The surface this nanobody covers on its target, a Peptidase A2 domain-containing protein from the Terrabacteria group, is built mostly from strands, with a stretch of helix and a loop alongside. It mixes aromatic, proline and other nonpolar side chains with charges of both signs.

Target: MGTFYWPLEVSSPDGSRWETVSALVDTGASHTVLPASMLRRLGVVPFRTVLYRIGDGRRVEREIGETKTRVNGLQATSIVVFGDEDIPPLLGAHTLQGILLVVDPVEERLVPTDALLL

Starting nanobody: QVQLVESGGGLVQAGGSLTLSCVASGRTFSIKGTGWFRQAPGKEREFVAAILLVLGSTNYADSVKGRFTISRDDAKNTVYLQMNSLKPEETAVYYCAATNNWYISSDSDVYDYWGQGTQVTVSS

The two are predicted to dock like this:
Amino acid sequence: MGTFYWPLEVSSPDGSRWETVSALVDTGASHTVLPASMLRRLGVVPFRTVLYRIGDGRRVEREIGETKTRVNGLQATSIVVFGDEDIPPLLGAHTLQGILLVVDPVEERLVPTDALLL
Amino acid sequence: QVQLVESGGGLVQAGGSLTLSCVASGRTFSIKGTGWFRQAPGKEREFVAAILLVLGSTNYADSVKGRFTISRDDAKNTVYLQMNSLKPEETAVYYCAATNNWYISSDSDVYDYWGQGTQVTVSS
């Protein structure tokens, strides 16, 4: 379950084209979930199928791919899930960690965090 | 079940400004994003600008960045396109389009509903 919406940009794999979603920030989601039609339109190619546990306890198989994501002007490559068309996209933990943003739950926003090599 | 009506087109001199309006009616609750496209005679329809209604995130064609601004008034179910510093090559029919998708795109196939268009003519 997400707590607030945040702008997420998603690219074609070669970085030549970018599209924008309003995604629910959800640190309980392992990976960012986007409409499958959006990912196919961008030319993202799935490379694996993963079995996910979803919020009602069911398990679902979803294809995953990878492409560039950008949040607050910061870019990283993310694993992206080919998701349902009729639910809000999710901005997941893998993307947030790659971009070095964390949730401020009081102000309901994404804020920078330290980059660590410990 | 969604109808879109554009207004605000007309004749303007190069360097001038116009504001276009797009009023949505019907089942407007389902609309997640609204965009503007334009088509000049003999040319293909091209993307101008779009806005996601949840957060107001915007996207602009490179050719209009810094001169055009898309905005909205949710109380009136209206999206606006402010066009400044207009050029003669921007003469076209401007179309409002709306989508039920959770994303906006420069690809016209993403948009589910289309208006009839409003003519903008920029004279030199």

All structures and binding effects here are computed, and none has been measured. Numbering is sequential along each chain rather than by an antibody scheme. Edits are always in the nanobody, and each mutant is built on the best design so far, the baseline.

## Mutant 1: L52I+L55R+Y103E

In CDR2, L52 rests on target T20, V21 and S22, and L55 on target Y5, W6, P7 and S22. In CDR3, Y103 lies against target E19, V21, P35 and M38 and hydrogen-bonds to S37. Together, the edits sharply lower predicted affinity, and no reliable bound structure emerges. Putting charges on two largely nonpolar patches is a plausible cause, particularly with glutamate near target E19.

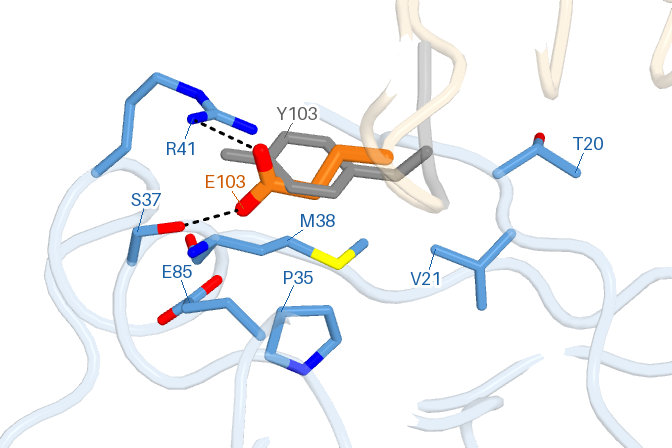
Y103E near target V21, P35, S37 and M38, with the old side chain gray, the new one orange and target residues blue. Here and below, any dashes link polar atoms that lie close in one sampled model; a bond that most other predictions lack is treated as absent in the text.

## Mutant 2: L52N+L55D+S57A+N101H

The same two leucines change, along with S57, which grazes target P7, T20 and S22, and CDR3's N101, which has no steady partner. The modelled effect on binding is detrimental.

N52 only brushes target V21 and S22, while D55 hydrogen-bonds to S22 but leaves Y5, W6 and P7. A57 meets target P7, and H101 skims S37 and E85. Binder I104 also loses its backbone hydrogen bond with target T20. Polar replacements for the leucines probably sacrifice too much packing.

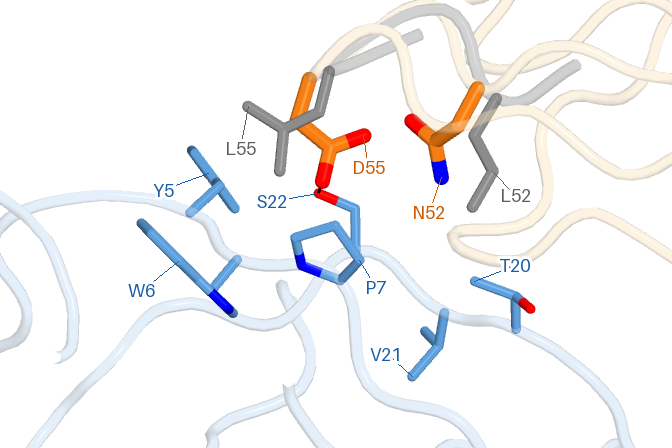
L55D and L52N beside target Y5, W6, P7, T20, V21 and S22.

## Mutant 3: L55M+Y103Q+S105R+D107Y

Besides L55 and Y103 on their nonpolar patches, this changes two polar CDR3 contacts: S105 hydrogen-bonds to target E19, and D107 forms a salt bridge with target R41. The combination is predicted to be very detrimental to binding. The nanobody cannot be placed with confidence, but losing an aromatic ring and a charge pair at once could explain the drop.

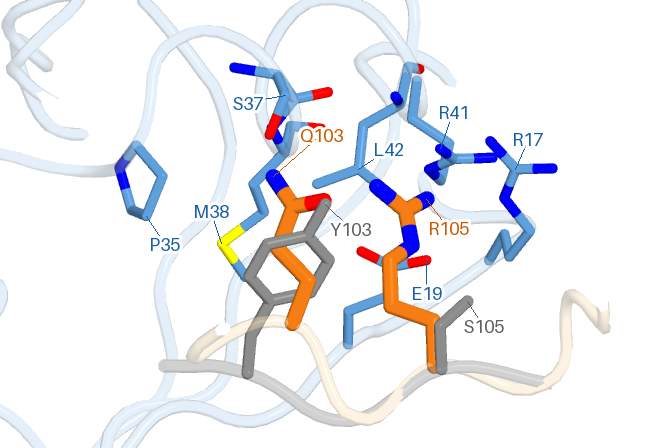
Y103Q and S105R, laid onto the baseline's pose, near target E19, P35, M38 and R41.

## Mutant 4: V54K+Y103W+D109W

V54 in CDR2 contacts target Y5 and S22, Y103 covers the patch around target V21 and M38, and D109 in CDR3 hardly reaches target R41. Predicted binding surpasses that of the starting design, making this the baseline.

W103 keeps the tyrosine's packing partners without the bond to target S37, W109 takes over from binder V110 against target R41, and K54 has no stable contact. New hydrogen bonds join binder N59 to target T20 and the backbones of binder W102 and target S22. These bonds or the added aromatic surface may account for the gain.

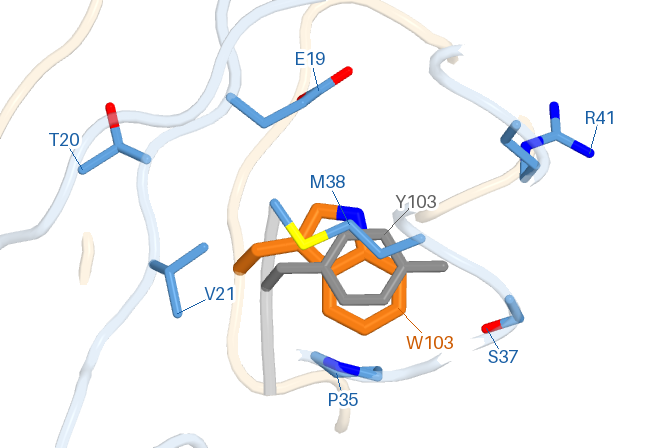
Y103W among target E19, V21, P35, S37 and M38.

## Mutant 5: L52Y

L52 sits on the target strand at T20, V21 and S22. One would expect this mutant to bind far more weakly than the baseline. There is no trustworthy pose to inspect, but the single edit pins the loss on this position, where a tyrosine ring is probably too bulky.

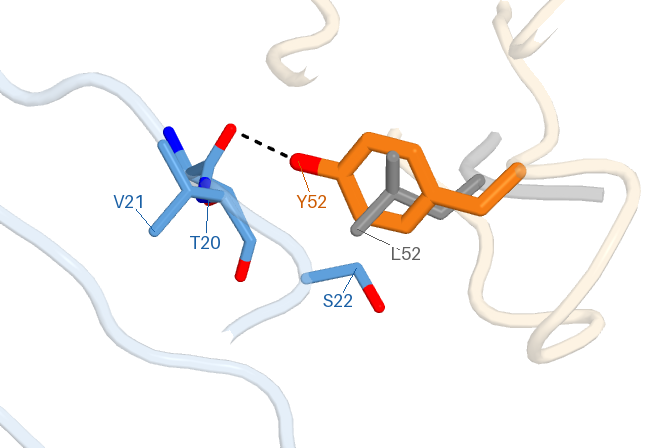
L52Y against target T20, V21 and S22.

## Mutant 6: L55F+S57W+D107L+W109Y

In this baseline, L55 covers target Y5, W6, P7 and S22, with S57 also on P7. D107 pairs with target R17 and R41, and W109 leans on R41. The edits greatly lower computed affinity and leave the binding mode uncertain. Two larger rings may crowd the area around target P7, and leucine cannot replace the aspartate's salt bridges.

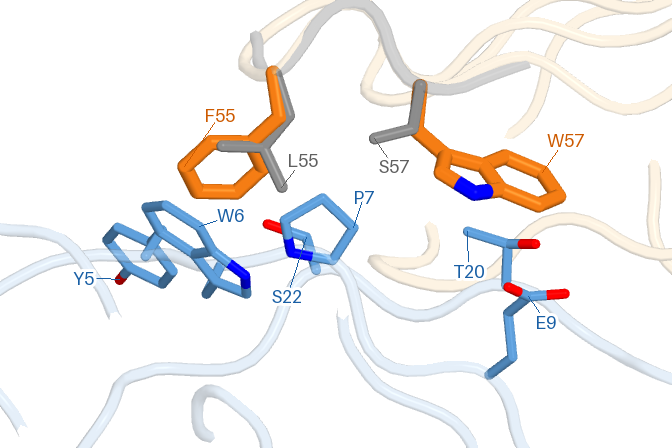
L55F and S57W, laid onto the baseline's pose, near target Y5, W6, P7 and S22.

## Mutant 7: W102M+W103F+S105Y

W102 in CDR3 nestles against target Y5, I87, P88 and P89, with its backbone bonded to S22. W103 covers target E19, V21, P35 and M38, and S105 hydrogen-bonds to E19. The predicted effect is strongly detrimental, with no convincing complex. Shrinking both tryptophans likely costs buried surface, and tyrosine may not fit where serine does, though these effects cannot be separated.

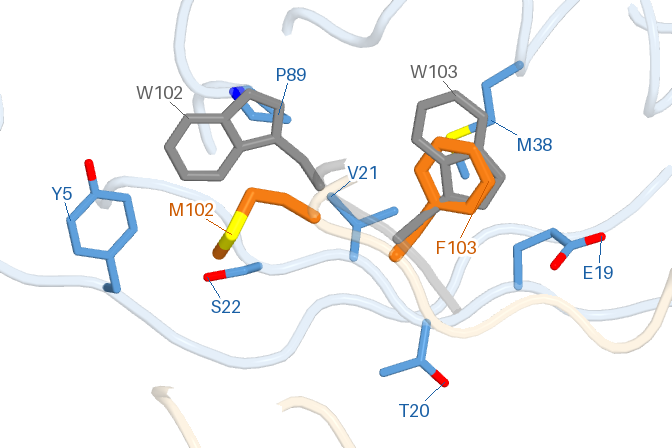
W102M and W103F with target Y5, E19, V21, M38 and P89.

## Mutant 8: L55V

L55, on target Y5, W6, P7 and S22, now changes alone. The edit is predicted to be beneficial for binding and is carried forward.

V55 keeps target Y5, W6 and P7 but lets go of S22. Some other contacts disappear too, including the bond from binder N59 to target T20, so the contacts do not explain the gain. Perhaps a compact, less flexible nonpolar side chain fits this patch with less strain.

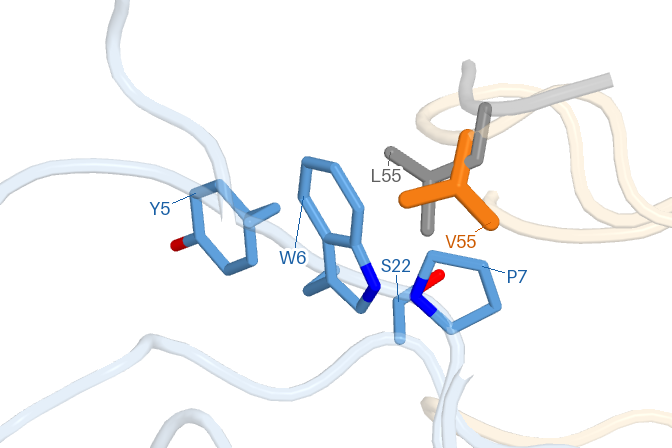
L55V beside target Y5, W6, P7 and S22.

## Mutant 9: S57A

S57 makes only glancing contact with target P7 and T20 in this baseline. Modelled binding by the mutant surpasses the baseline's, so alanine stays.

A57 settles on target P7, while binder N59 and I104 regain contacts with target T20. A methyl group plausibly suits the proline ring better than a hydroxyl does. The same edit appears in mutant 2, where the accompanying changes probably mask its benefit.

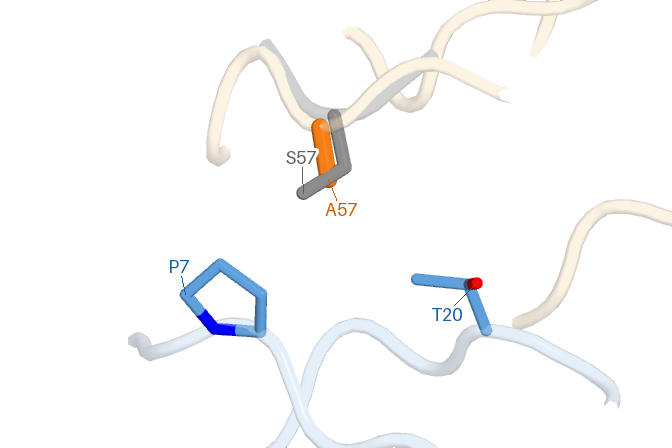
S57A next to target P7 and T20.

## Mutant 10: T34S+K54I+W103Y+W109D

T34 in CDR1 has no consistent target contact, and K54 by now touches target Y5. W103, on the patch around target V21, and W109, on target R41, revert to their starting residues. One would expect tighter binding than the baseline's, and all four edits are kept.

I54 contacts both Y5 and S22 of the target, and Y103 recovers the hydrogen bond to target S37. D109 largely withdraws from target R41 as binder V110 returns to it, and S34 still has no steady partner. Packing at 54 and the restored hydrogen bond are reasonable explanations, though neither is isolated.

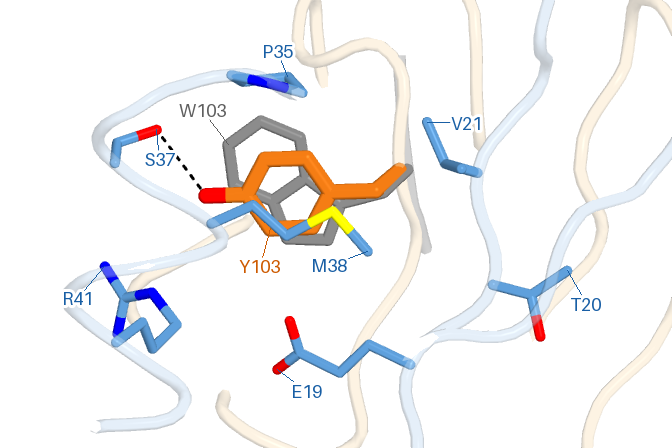
W103Y among target E19, V21, P35, S37 and M38.

## Mutant 11: I54L+Y103I+S105G+D109R

I54 rests on target Y5 and S22, Y103 spans target E19, V21, P35, S37 and M38, S105 bonds to target E19, and D109 grazes target R41. This set is predicted to be highly detrimental to binding.

L54 keeps the same partners, but I103 misses target P35 and S37, and G105 scarcely reaches E19. R109 lies against target R41, which loses its salt bridge to binder D107. The damage therefore seems to come mainly from CDR3.

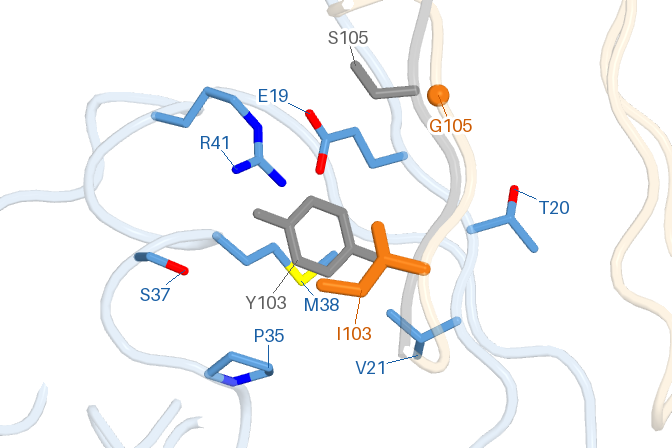
Y103I and S105G near target E19, V21, P35, S37 and M38.

## Mutant 12: D107R

This reverses the charge of D107, the salt-bridge partner of target R41. Predicted binding trails the baseline's. R107 ends up near target R17 and R41, so repulsion is the likely cause. Binder D109 picks up a salt bridge with target R41, apparently without making up the loss.

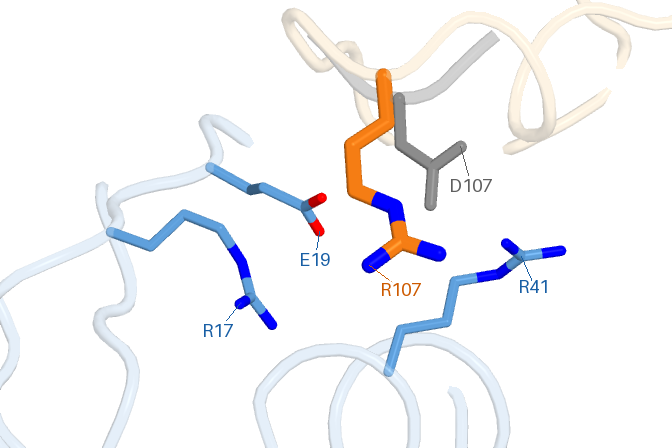
D107R with target R17, E19 and R41.

## Mutant 13: I54T+Y103N+D107E+D109L

I54, on target Y5 and S22, and Y103, on the patch around target V21, become small polar residues. D107 and D109, which respectively pair with and graze target R41, change too. The edits lower modelled affinity substantially.

T54 and N103 hydrogen-bond to target S22 and E19 respectively, but lose the contacts with target Y5, P35 and S37. E107 pairs with target R17 instead, and both it and L109 lean on R41. The new hydrogen bonds seem a poor trade for the lost packing.

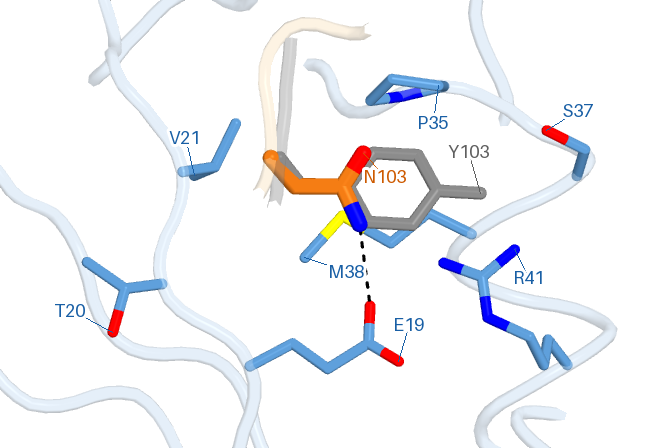
Y103N among target E19, V21, P35, S37 and M38.

## Mutant 14: S105K+D107E+D109N+V110T

S105 bonds to target E19, while D107, V110 and, marginally, D109 contact target R41. The computed effect on binding is severely detrimental.

K105 gains a salt bridge with target E19 but brings positive charge close to R41. E107, N109 and T110 hold no lasting contacts, and binder Y103 slips off target E19 and P35. One new charge pair probably cannot pay for unsettling this much of CDR3.

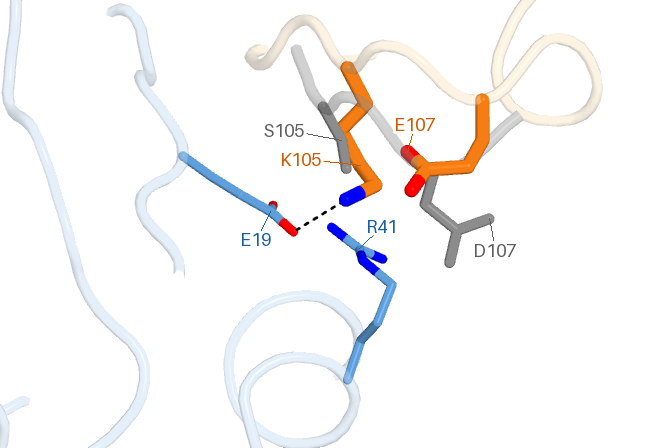
S105K and D107E beside target E19 and R41.

## Mutant 15: L52M

L52 now rests on target T20 and V21. One would expect the methionine mutant to bind more weakly than the baseline. M52 contacts target S22 instead of those two residues, suggesting that leucine's branched shape matters as well as its nonpolar character.

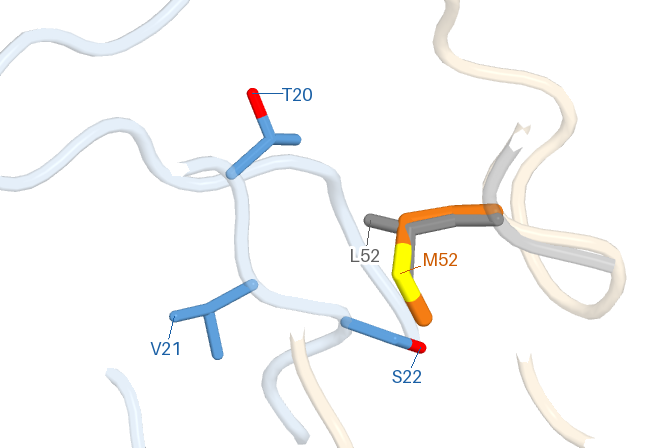
L52M against target T20, V21 and S22.

## What this target wants

The best design overall is mutant 10, which differs from the start by T34S+V54I+L55V+S57A. Its interface is modelled with confidence, and its predicted binding is far better than the starting nanobody's.

Final nanobody: QVQLVESGGGLVQAGGSLTLSCVASGRTFSIKGSGWFRQAPGKEREFVAAILLIVGATNYADSVKGRFTISRDDAKNTVYLQMNSLKPEETAVYYCAATNNWYISSDSDVYDYWGQGTQVTVSS

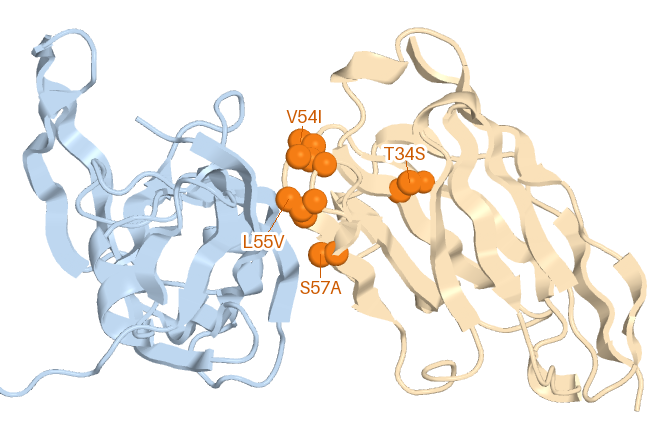
The whole final complex, with the target pale blue, the binder pale orange and side chains that differ from the start as orange spheres.

In CDR2, the predictions favor nonpolar side chains of modest size: leucine at 52 on target T20 and V21, valine at 55 on target Y5, W6 and P7, and alanine at 57 on target P7. Single edits support all three. Isoleucine at 54, on target Y5 and S22, is supported only as part of a group, as is serine at 34.

In CDR3, they favor aromatic anchors, with W102 on target Y5 and the I87 to P89 loop, and Y103 on target E19, V21, P35 and M38, bonded to S37. Tryptophan also appears workable at 103, although neither position is edited alone. Binder I104 pairs backbone to backbone with target T20, a small S105 hydrogen-bonds to target E19, and an acidic D107 and nonpolar V110 engage target R41.

The predictions argue most directly against tyrosine or methionine at 52 and arginine at 107. With less certainty, since the edits come in groups, they also disfavor charged or bulky residues at 55, a large ring at 57, nonaromatic residues at 102 or 103, and large side chains or glycine at 105.